Self-Test: What a Minibinder Needs on the Flavoprotein Surface of Sulfite Reductase

The surface covered by the binder is a run of loops with a helix beside them, offering small polar residues, exposed backbone, a tyrosine and several acids. It belongs to the target, the bacterial sulfite reductase [NADPH] flavoprotein alpha-component, which may be shown here as a single domain. The binder is a minibinder of 84 residues. Nothing here is measured: a prediction model supplies the structures, and each change is judged by comparing the interface scores that model gives.

Target sequence: MAKIEILVGTTQGGTEYVADDMAAELDKLGHETQIHLAPNLSELDPKSLWMIVSSTHGAGDLPDNIAPFYQQLIATNDDLTELKYALCAIGDSSYDTFCQGPEKIISRLDQLGAVSFVNKIQIDVQMDPVPEDAALAWLAQWQSSITPTN

Starting binder sequence: SKKKRKKIQTVYNYFRAALAKAFGPKPKGLKFVIENPEKVFELFKEFLEGKVPSEEREEMNKLIKEIFKELLEKGKLEELFKVD

Here is the predicted structure of the unmutated complex.
């Protein structure tokens, strides 16, 4: 059993459904998940796996619900060298800024010492109008690599 | 219900994909939708053929019209074009 913090960035709620489906699958596999629609850095376990599930807003920006969390990351000097993360980005390839929003979070996590657990996925809703399917297939590729945290 | 809200999001994704194929970026598509709703519904219907089973297509075509009507009444049609 591992604890997985799921950090959601969504403008209209669609990305939350993707996170919901992945959380349900992880729960079936015996892991503890917590979905954060308003992540607060001080409430997250820096020794866990953070799964970031986020879309992009406007011209490469983060959705409003997760932008305050990014400001916390910019302001902190926390040591995140024991943190591992996975990125599931949801985007639309008709925009020049395809999936760029959550990269801001990733860049800052890397600066604080965190490392990627698996290769990121970038889901294009023009190709995958049901992004939950692509996200679950991605999760299936690496879920067996999750190691217990207690 | 969450199942219904999830279905609505799927309709949004297909709708935006149909308009992007026809018109490109959102601002151009929004003006066309405002001025030509019946043409837009036909574009959506044609886009779904071959991508979605016929029973589900019928439900989706009905749902987009209901969504359009609600958003129009609320003055929020631009929400059809917001990337999640």
């Amino acid at each position: 059993m591992a604890k997985i913090e799921i950090l959601v960035g969504t403008t209209q709620g669609g990305t939350e459904y993707v996170a919901d489906d992945m959380a349900a699958e992880l729960d079936k596999l015996g892991h503890e998940t917590q979905i954060h629609l308003a992540p607060n850095l001080s409430e997250l376990d820096p020794k866990s796996l953070w799964m970031i599930v986020s879309s992009t807003h406007g011209a490469g920006d983060l959705p409003d619900n997760i932008a305050p969390f990014y400001q916390q990351l910019i302001a902190t000097n926390d040591d995140l060298t024991e943190l591992k993360y996975a990125l599931c980005a949801i985007g639309d390839s008709s925009y020049d800024t395809f999936c760029q929003g959550p990269e801001k979070i990733i860049s800052r996590l890397d600066q604080l010492g965190a490392v990627s657990f698996v290769n990121k996925i970038q889901i294009d809703v023009q190709m995958d109008p049901v992004p939950e399917d692509a996200a679950l297939a991605w999760l299936a590729q690496w879920q067996s690599s999750i190691t217990p945290t207690n | 219900s969450k199942k219904k809200r999830k279905k609505i999001q799927t309709v949004y994704n297909y709708f935006r994909a149909a308009l992007a194929k026809a018109f490109g970026p959102k601002p151009k598509g929004l003006k066309f939708v405002i001025e030509n709703p019946e043409k837009v519904f036909e574009l959506f219907k044609e886009f779904l053929e071959g991508k979605v089973p016929s029973e589900e297509r019928e439900e989706m075509n009905k749902l987009i019209k209901e969504i359009f009507k609600e958003l129009l009444e609320k003055g929020k049609l631009e929400e059809l074009f917001k990337v999640d």

In the starting model, the binder's helix 1 lies along the target. Its K2, K6 and R16 form salt bridges with target D20, D21 and D92, while its N13 meets target V125 and P129. At the binder's other end, V83 packs against target D92 and Y95, and D84 hydrogen-bonds along the target's 10–15 loop. Each mutant below carries one change to the current lead, which at the outset is this starting design.

Q: Real talk, is K82H, in the loop at the binder's C-terminal end, predicted to be bad news for binding?

A: No, it's neutral news, so the current lead stays. K82 packs on target Q12, whereas H82 only grazes it. Losing that much contact costs little in the prediction, which suggests the lysine was contributing little.

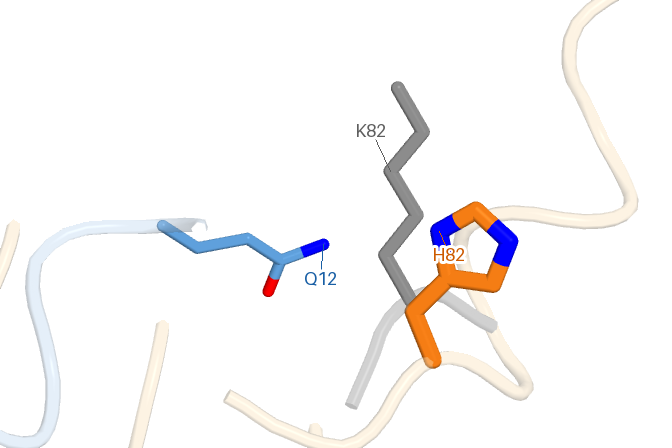
Close-up of K82H with target Q12, showing the old side chain in gray, the new one in orange and the target in blue. Each close-up shows one of several predicted models, with close polar atoms joined by dashes; some don't hold up in repeat predictions, and the text doesn't count them.

Q: Does F68L, in the binder's helix 4, help or hurt predicted binding?

A: Neither, and the current lead is kept. Neither F68 nor L68 has a steady contact with the target. Swapping one greasy side chain for another away from the interface would be expected to matter little.

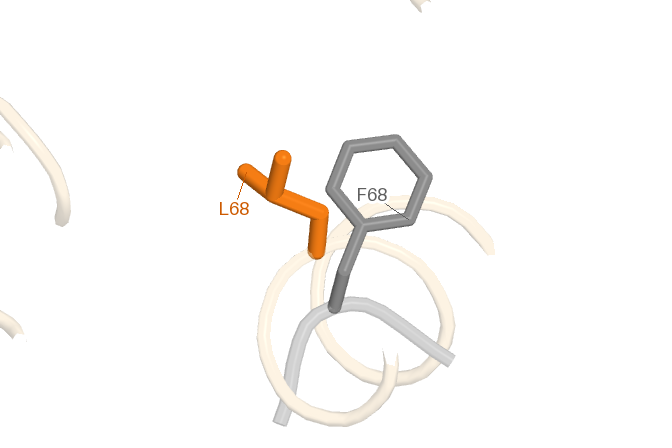
Close-up of F68L, where no target residue is close enough to be drawn.

Q: Relative to the current lead, would A20T, on the binder's helix 1, be expected to raise or lower binding to the target?

A: Raise it, most likely, and A20T becomes the current lead. A20 has only slight contact with target Q126; T20 packs on it and hydrogen-bonds to it. A small side chain with a hydroxyl probably suits this polar neighbor. Binder K26 also gains contact with target Y95, so the credit may be shared.

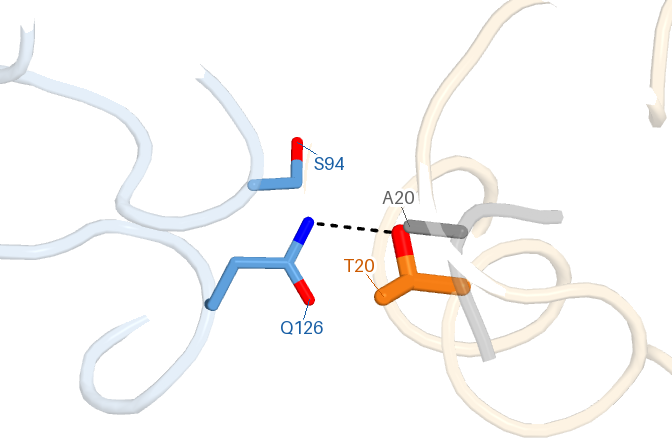
Close-up of A20T with target S94 and Q126.

Q: Suppose K26P were present, in the loop after the binder's helix 1. Would this binder become a poorer predicted binder of the target?

A: No, about as good as before, and the current lead stands. K26 packs on target Y95 and hydrogen-bonds to it. P26 keeps the packing but not the hydrogen bond, which therefore seems dispensable.

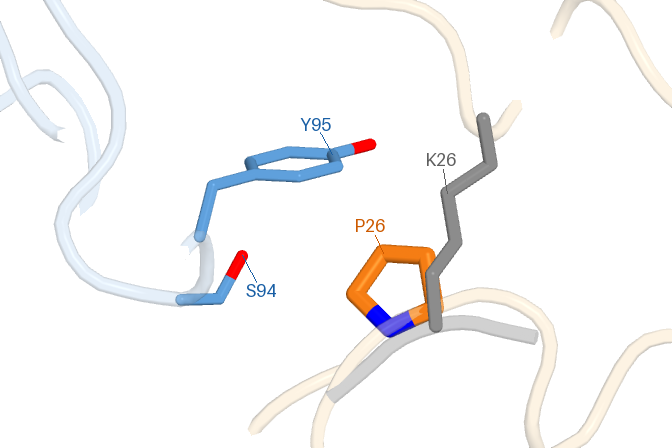
Close-up of K26P with target S94 and Y95.

Q: Is the D84R mutant, changed at the binder's last residue, predicted to be a stronger binder than the current lead?

A: No, weaker, so the change is dropped. D84 makes a dense set of hydrogen bonds to the target's 10–15 loop, many of them to its backbone. R84 gives these up for a salt bridge with target D92. Reversing the charge probably removes the acid that this loop favors, and one new ion pair doesn't make up for it.

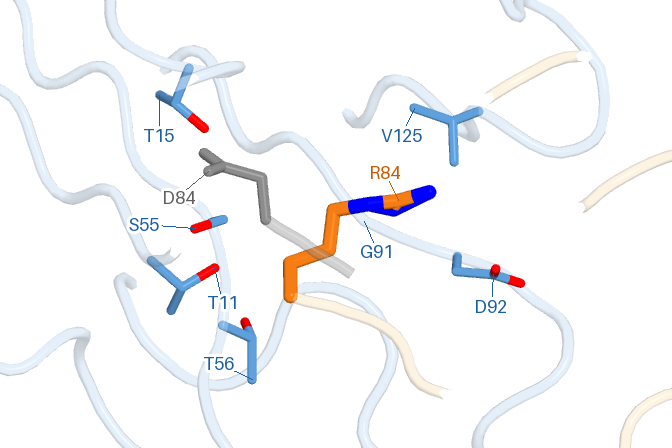
Close-up of D84R with target T11, T15, S55, T56, G91, D92 and V125.

Q: Were the binder to carry E79S, on its helix 5, how would it be predicted to fare against the target relative to the current lead?

A: Likely worse, so E79 is retained. E79 makes only faint contact with target Q12, and S79 has no steady contact at all. The shorter, uncharged serine may simply not reach, though so small a loss doesn't fully explain the result.

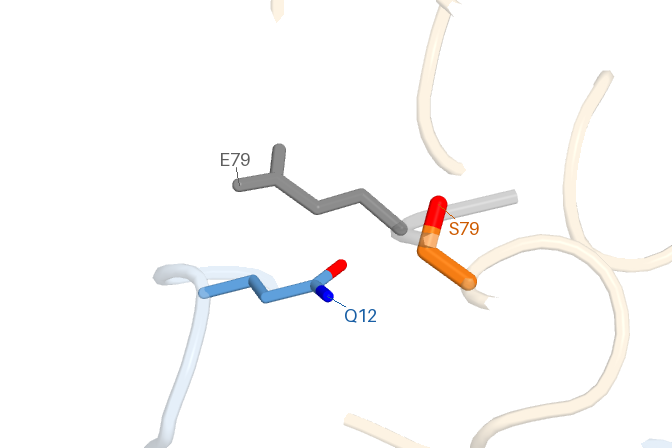
Close-up of E79S with target Q12.

Q: Real talk, is K26R, in the loop after the binder's helix 1, bad news for predicted binding?

A: No, it's neutral news, and the current lead is unchanged. K26 packs on and hydrogen-bonds to target Y95, yet R26 has no steady contact with the target. As with K26P, binding is predicted to hold, so the contact with Y95 looks optional.

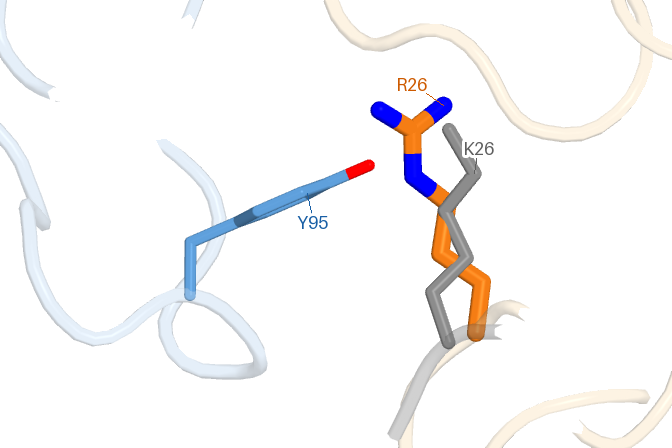
Close-up of K26R with target Y95.

Q: Does F81Q, on the binder's helix 5, help or hurt predicted binding?

A: Neither, and the lead keeps F81. What residue 81 offers the target is a hydrogen bond from its own backbone to Y95, and Q81 still makes it. That may be why a polar side chain is tolerated here.

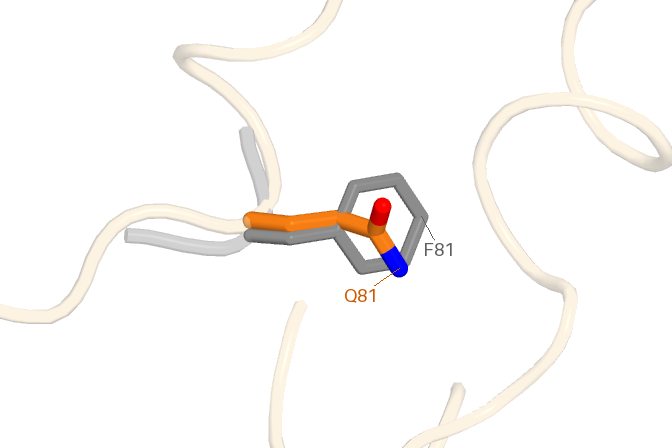
Close-up of F81Q, where no target residue is close enough to be drawn.

Q: Relative to the current lead, would A17E, on the binder's helix 1, be expected to raise or lower binding to the target?

A: Lower it, most likely, and by a wide margin; the current lead stays. A17 lies lightly against target Q126, but with E17 the model can no longer place the binder with confidence. A larger, charged side chain probably doesn't suit a spot held by a small, neutral one.

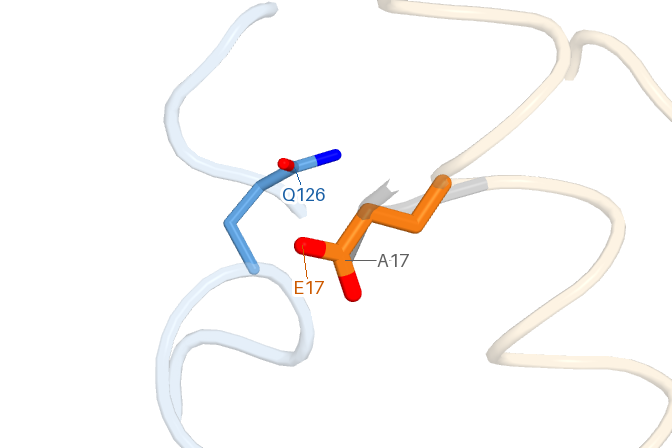
Close-up of A17E with target Q126.

Q: Suppose K82I were present, in the binder's C-terminal loop. Would this binder become a poorer predicted binder of the target?

A: No, a better one, and K82I joins the current lead. K82 now just grazes target Q12, while I82 packs on both T11 and Q12. The binder's Q9 and Y12 also gain contact with Q12, while K26 loses its contacts with Y95. A greasy, uncharged side chain probably packs better here than lysine, or than the histidine tried earlier.

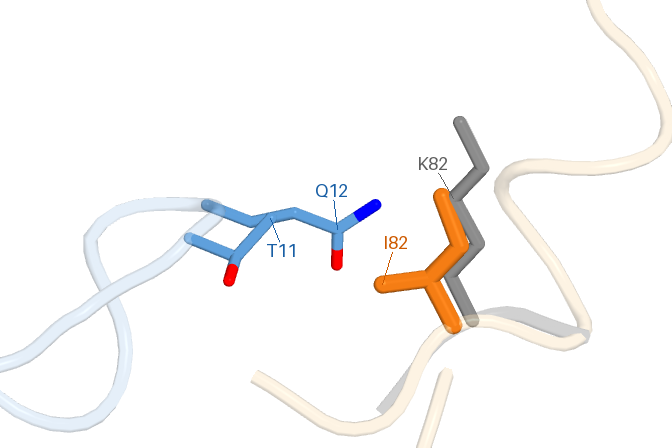
Close-up of K82I with target T11 and Q12.

Q: Is the V83F mutant, also changed in the binder's C-terminal loop, predicted to be a stronger binder than the current lead?

A: No, far weaker, so V83 stays. V83 packs on target G91, D92 and Y95. F83 touches more of the target, including S55, I90 and V125, but gives up Y95, and the binder's Q9, Y12 and E79 lose contacts with Q12. The larger ring may disturb its surroundings more than its own packing repays.

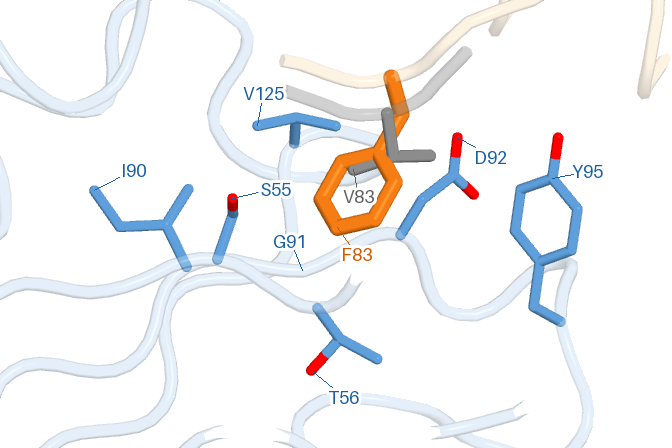
Close-up of V83F with target S55, T56, I90, G91, D92, Y95 and V125.

Q: Were the binder to carry F23Q, near the end of its helix 1, how would it be predicted to fare against the target relative to the current lead?

A: Likely better, and F23Q is carried forward. Neither F23 nor Q23 has a steady contact with the target, and no other contact shifts. The contacts leave this gain unexplained.

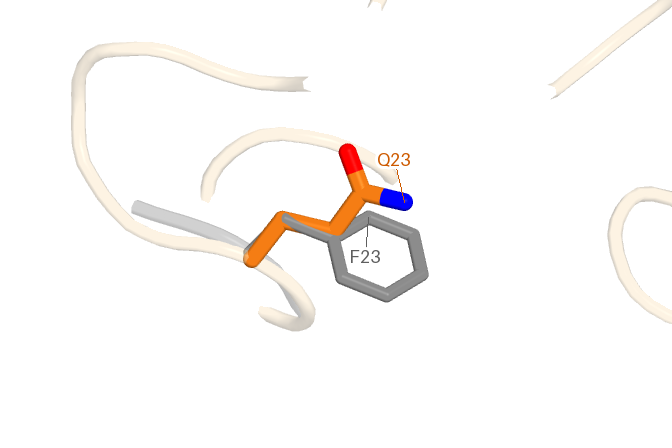
Close-up of F23Q, where no target residue is close enough to be drawn.

Q: Real talk, is F81L, on the binder's helix 5, bad news for predicted binding?

A: Yes, binding suffers badly, and the current lead stays. The backbone hydrogen bond from F81 to target Y95 is gone, and L81 only brushes that residue. F81Q kept this bond and held level, so its loss may matter here. Contacts from Q9 and I82 also disappear, and the scale of the drop isn't fully explained.

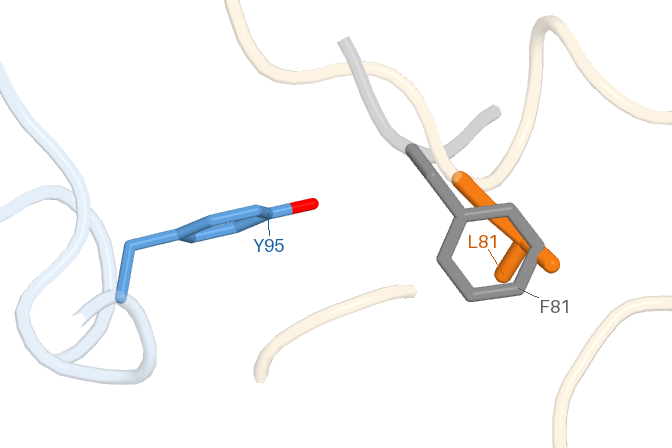
Close-up of F81L with target Y95.

Q: Does N13I, midway along the binder's helix 1, help or hurt predicted binding?

A: It hurts, severely, so N13 is kept. N13 packs on target V125 and P129 and hydrogen-bonds to the backbone of P129. With I13 the binder has no reliable placement. Isoleucine's side chain can't form hydrogen bonds, which may be the problem.

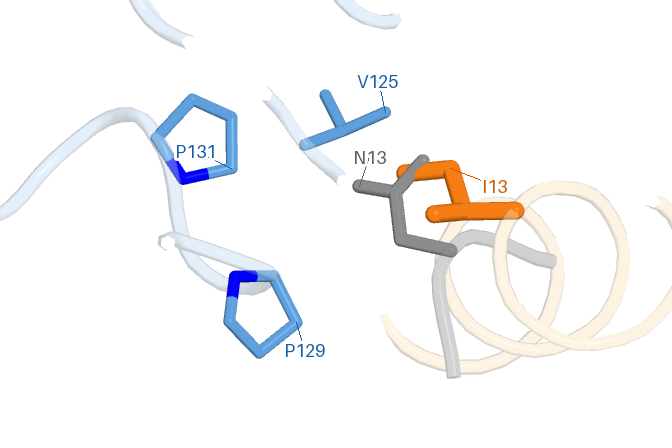
Close-up of N13I with target V125, P129 and P131.

Q: Relative to the current lead, would K6R, on the binder's helix 1, be expected to raise or lower binding to the target?

A: Neither; it would likely leave binding unchanged, and the lead keeps K6. K6 packs on target Y17 and pairs with D21. R6 does both and adds a salt bridge with E132 and a hydrogen bond to the backbone of Y17. Positive charge is preserved, which probably matters more than the extra contacts.

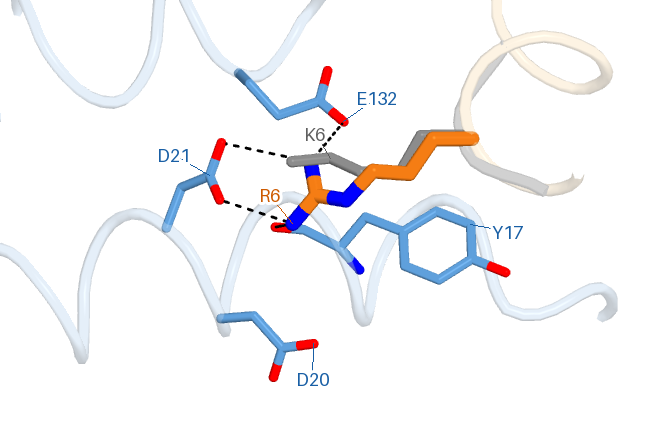
Close-up of K6R with target Y17, D20, D21 and E132.

Q: Suppose A17K were present, on the binder's helix 1. Would this binder become a poorer predicted binder of the target?

A: Yes, a far poorer one, and A17 remains. Unlike A17, K17 packs firmly on target Q126 and hydrogen-bonds to its backbone. Even so, it fails as E17 did. Since opposite charges both do badly, size or charge of either sign is the likelier fault.

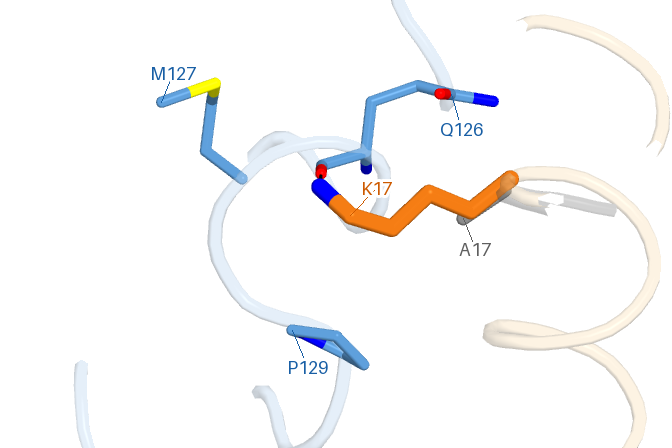
Close-up of A17K with target Q126, M127 and P129.

Q: Is the N13Y mutant, changed on the binder's helix 1, predicted to be a stronger binder than the current lead?

A: No, much weaker, so N13 is kept again. Y13 packs on target V125, P129 and P131, but the hydrogen bond to the backbone of P129 is lost. Binder R5 and Q9 lose contacts too. As with N13I, the missing hydrogen bond is a plausible cause.

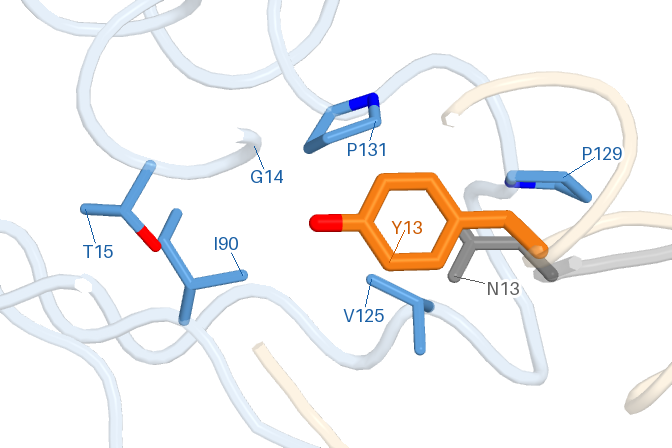
Close-up of N13Y with target G14, T15, I90, V125, P129 and P131.

Q: Were the binder to carry Q9F, on its helix 1, how would it be predicted to fare against the target relative to the current lead?

A: Likely better, and Q9F enters the current lead. Q9 hydrogen-bonds to target Q12 and packs on G14 and Y17. F9 drops that bond but packs on Q12, G13, G14 and Y17. A greasy aromatic ring probably suits this patch, which includes a tyrosine. Binder R5 and E79 also gain hydrogen bonds to Q12.

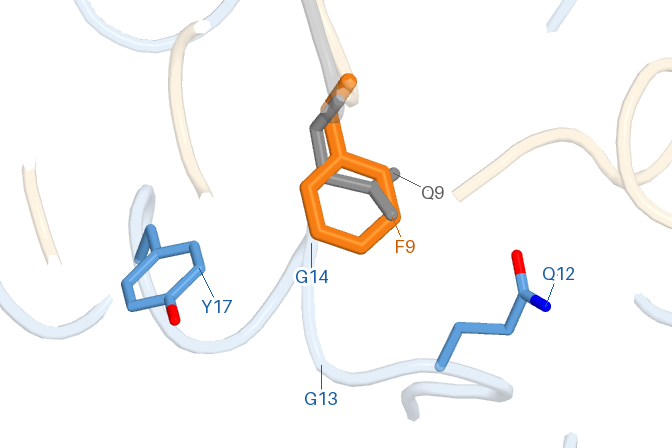
Close-up of Q9F with target Q12, G13, G14 and Y17.

Q: Real talk, is F9Y, at that same helix 1 position, bad news for predicted binding?

A: Yes, binding suffers, so F9 stays. Y9 keeps all the packing of F9 and adds a hydrogen bond to the backbone of target Q12. Meanwhile R5 and D84 each lose a hydrogen bond to the target's backbone. The added hydroxyl may be unwelcome where a purely greasy ring does well.

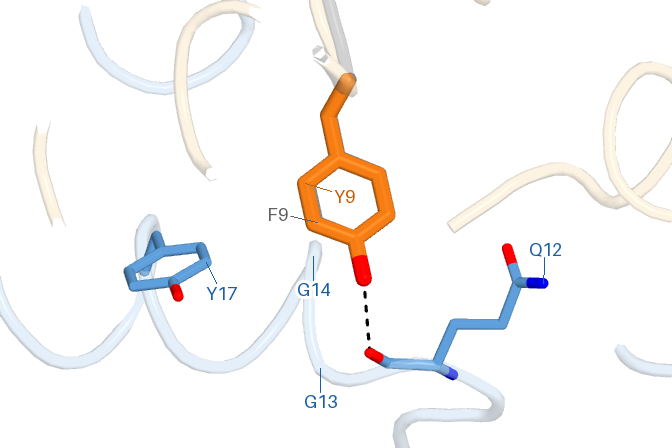
Close-up of F9Y with target Q12, G13, G14 and Y17.

The overall best design is therefore the start plus A20T, K82I, F23Q and Q9F, and it is predicted to bind far better than the start.

Final binder sequence: SKKKRKKIFTVYNYFRAALTKAQGPKPKGLKFVIENPEKVFELFKEFLEGKVPSEEREEMNKLIKEIFKELLEKGKLEELFIVD

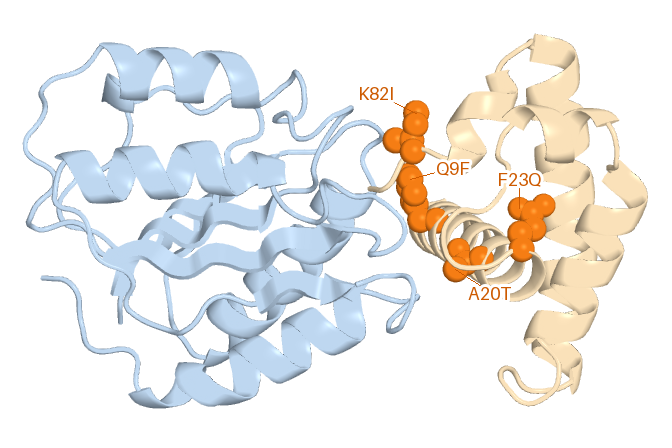
The whole final complex, with the target in pale blue, the binder in pale orange and the side chains that differ from the start as orange spheres.

What does this target want from a binder? The predictions favor a helix whose position 9 carries a greasy aromatic ring against target Q12, G13, G14 and Y17, without a hydroxyl. Position 13 calls for asparagine, which hydrogen-bonds to the backbone of P129; neither a greasy nor an aromatic replacement is predicted to do its job. Position 17 should stay small and neutral, and position 20 does well with threonine beside Q126. Position 6 works with either positively charged side chain near the target's acids. K2 and R16 also face acids, but they were never varied.

In the C-terminal stretch, the predictions favor an acid at position 84 for the target's 10–15 loop, a greasy isoleucine at 82, and valine rather than a bulky ring at 83. Glutamate is preferred to serine at 79. Position 81 seems to matter mainly through its backbone bond to Y95, though that reading is tentative. Position 26 is forgiving, and the benefit of glutamine at 23 has no explanation in the contacts.

What to avoid is charge at 17, a reversed charge at 84, and trusting contact counts alone: A17K, V83F and F9Y all gain contacts of their own and are still predicted to bind worse.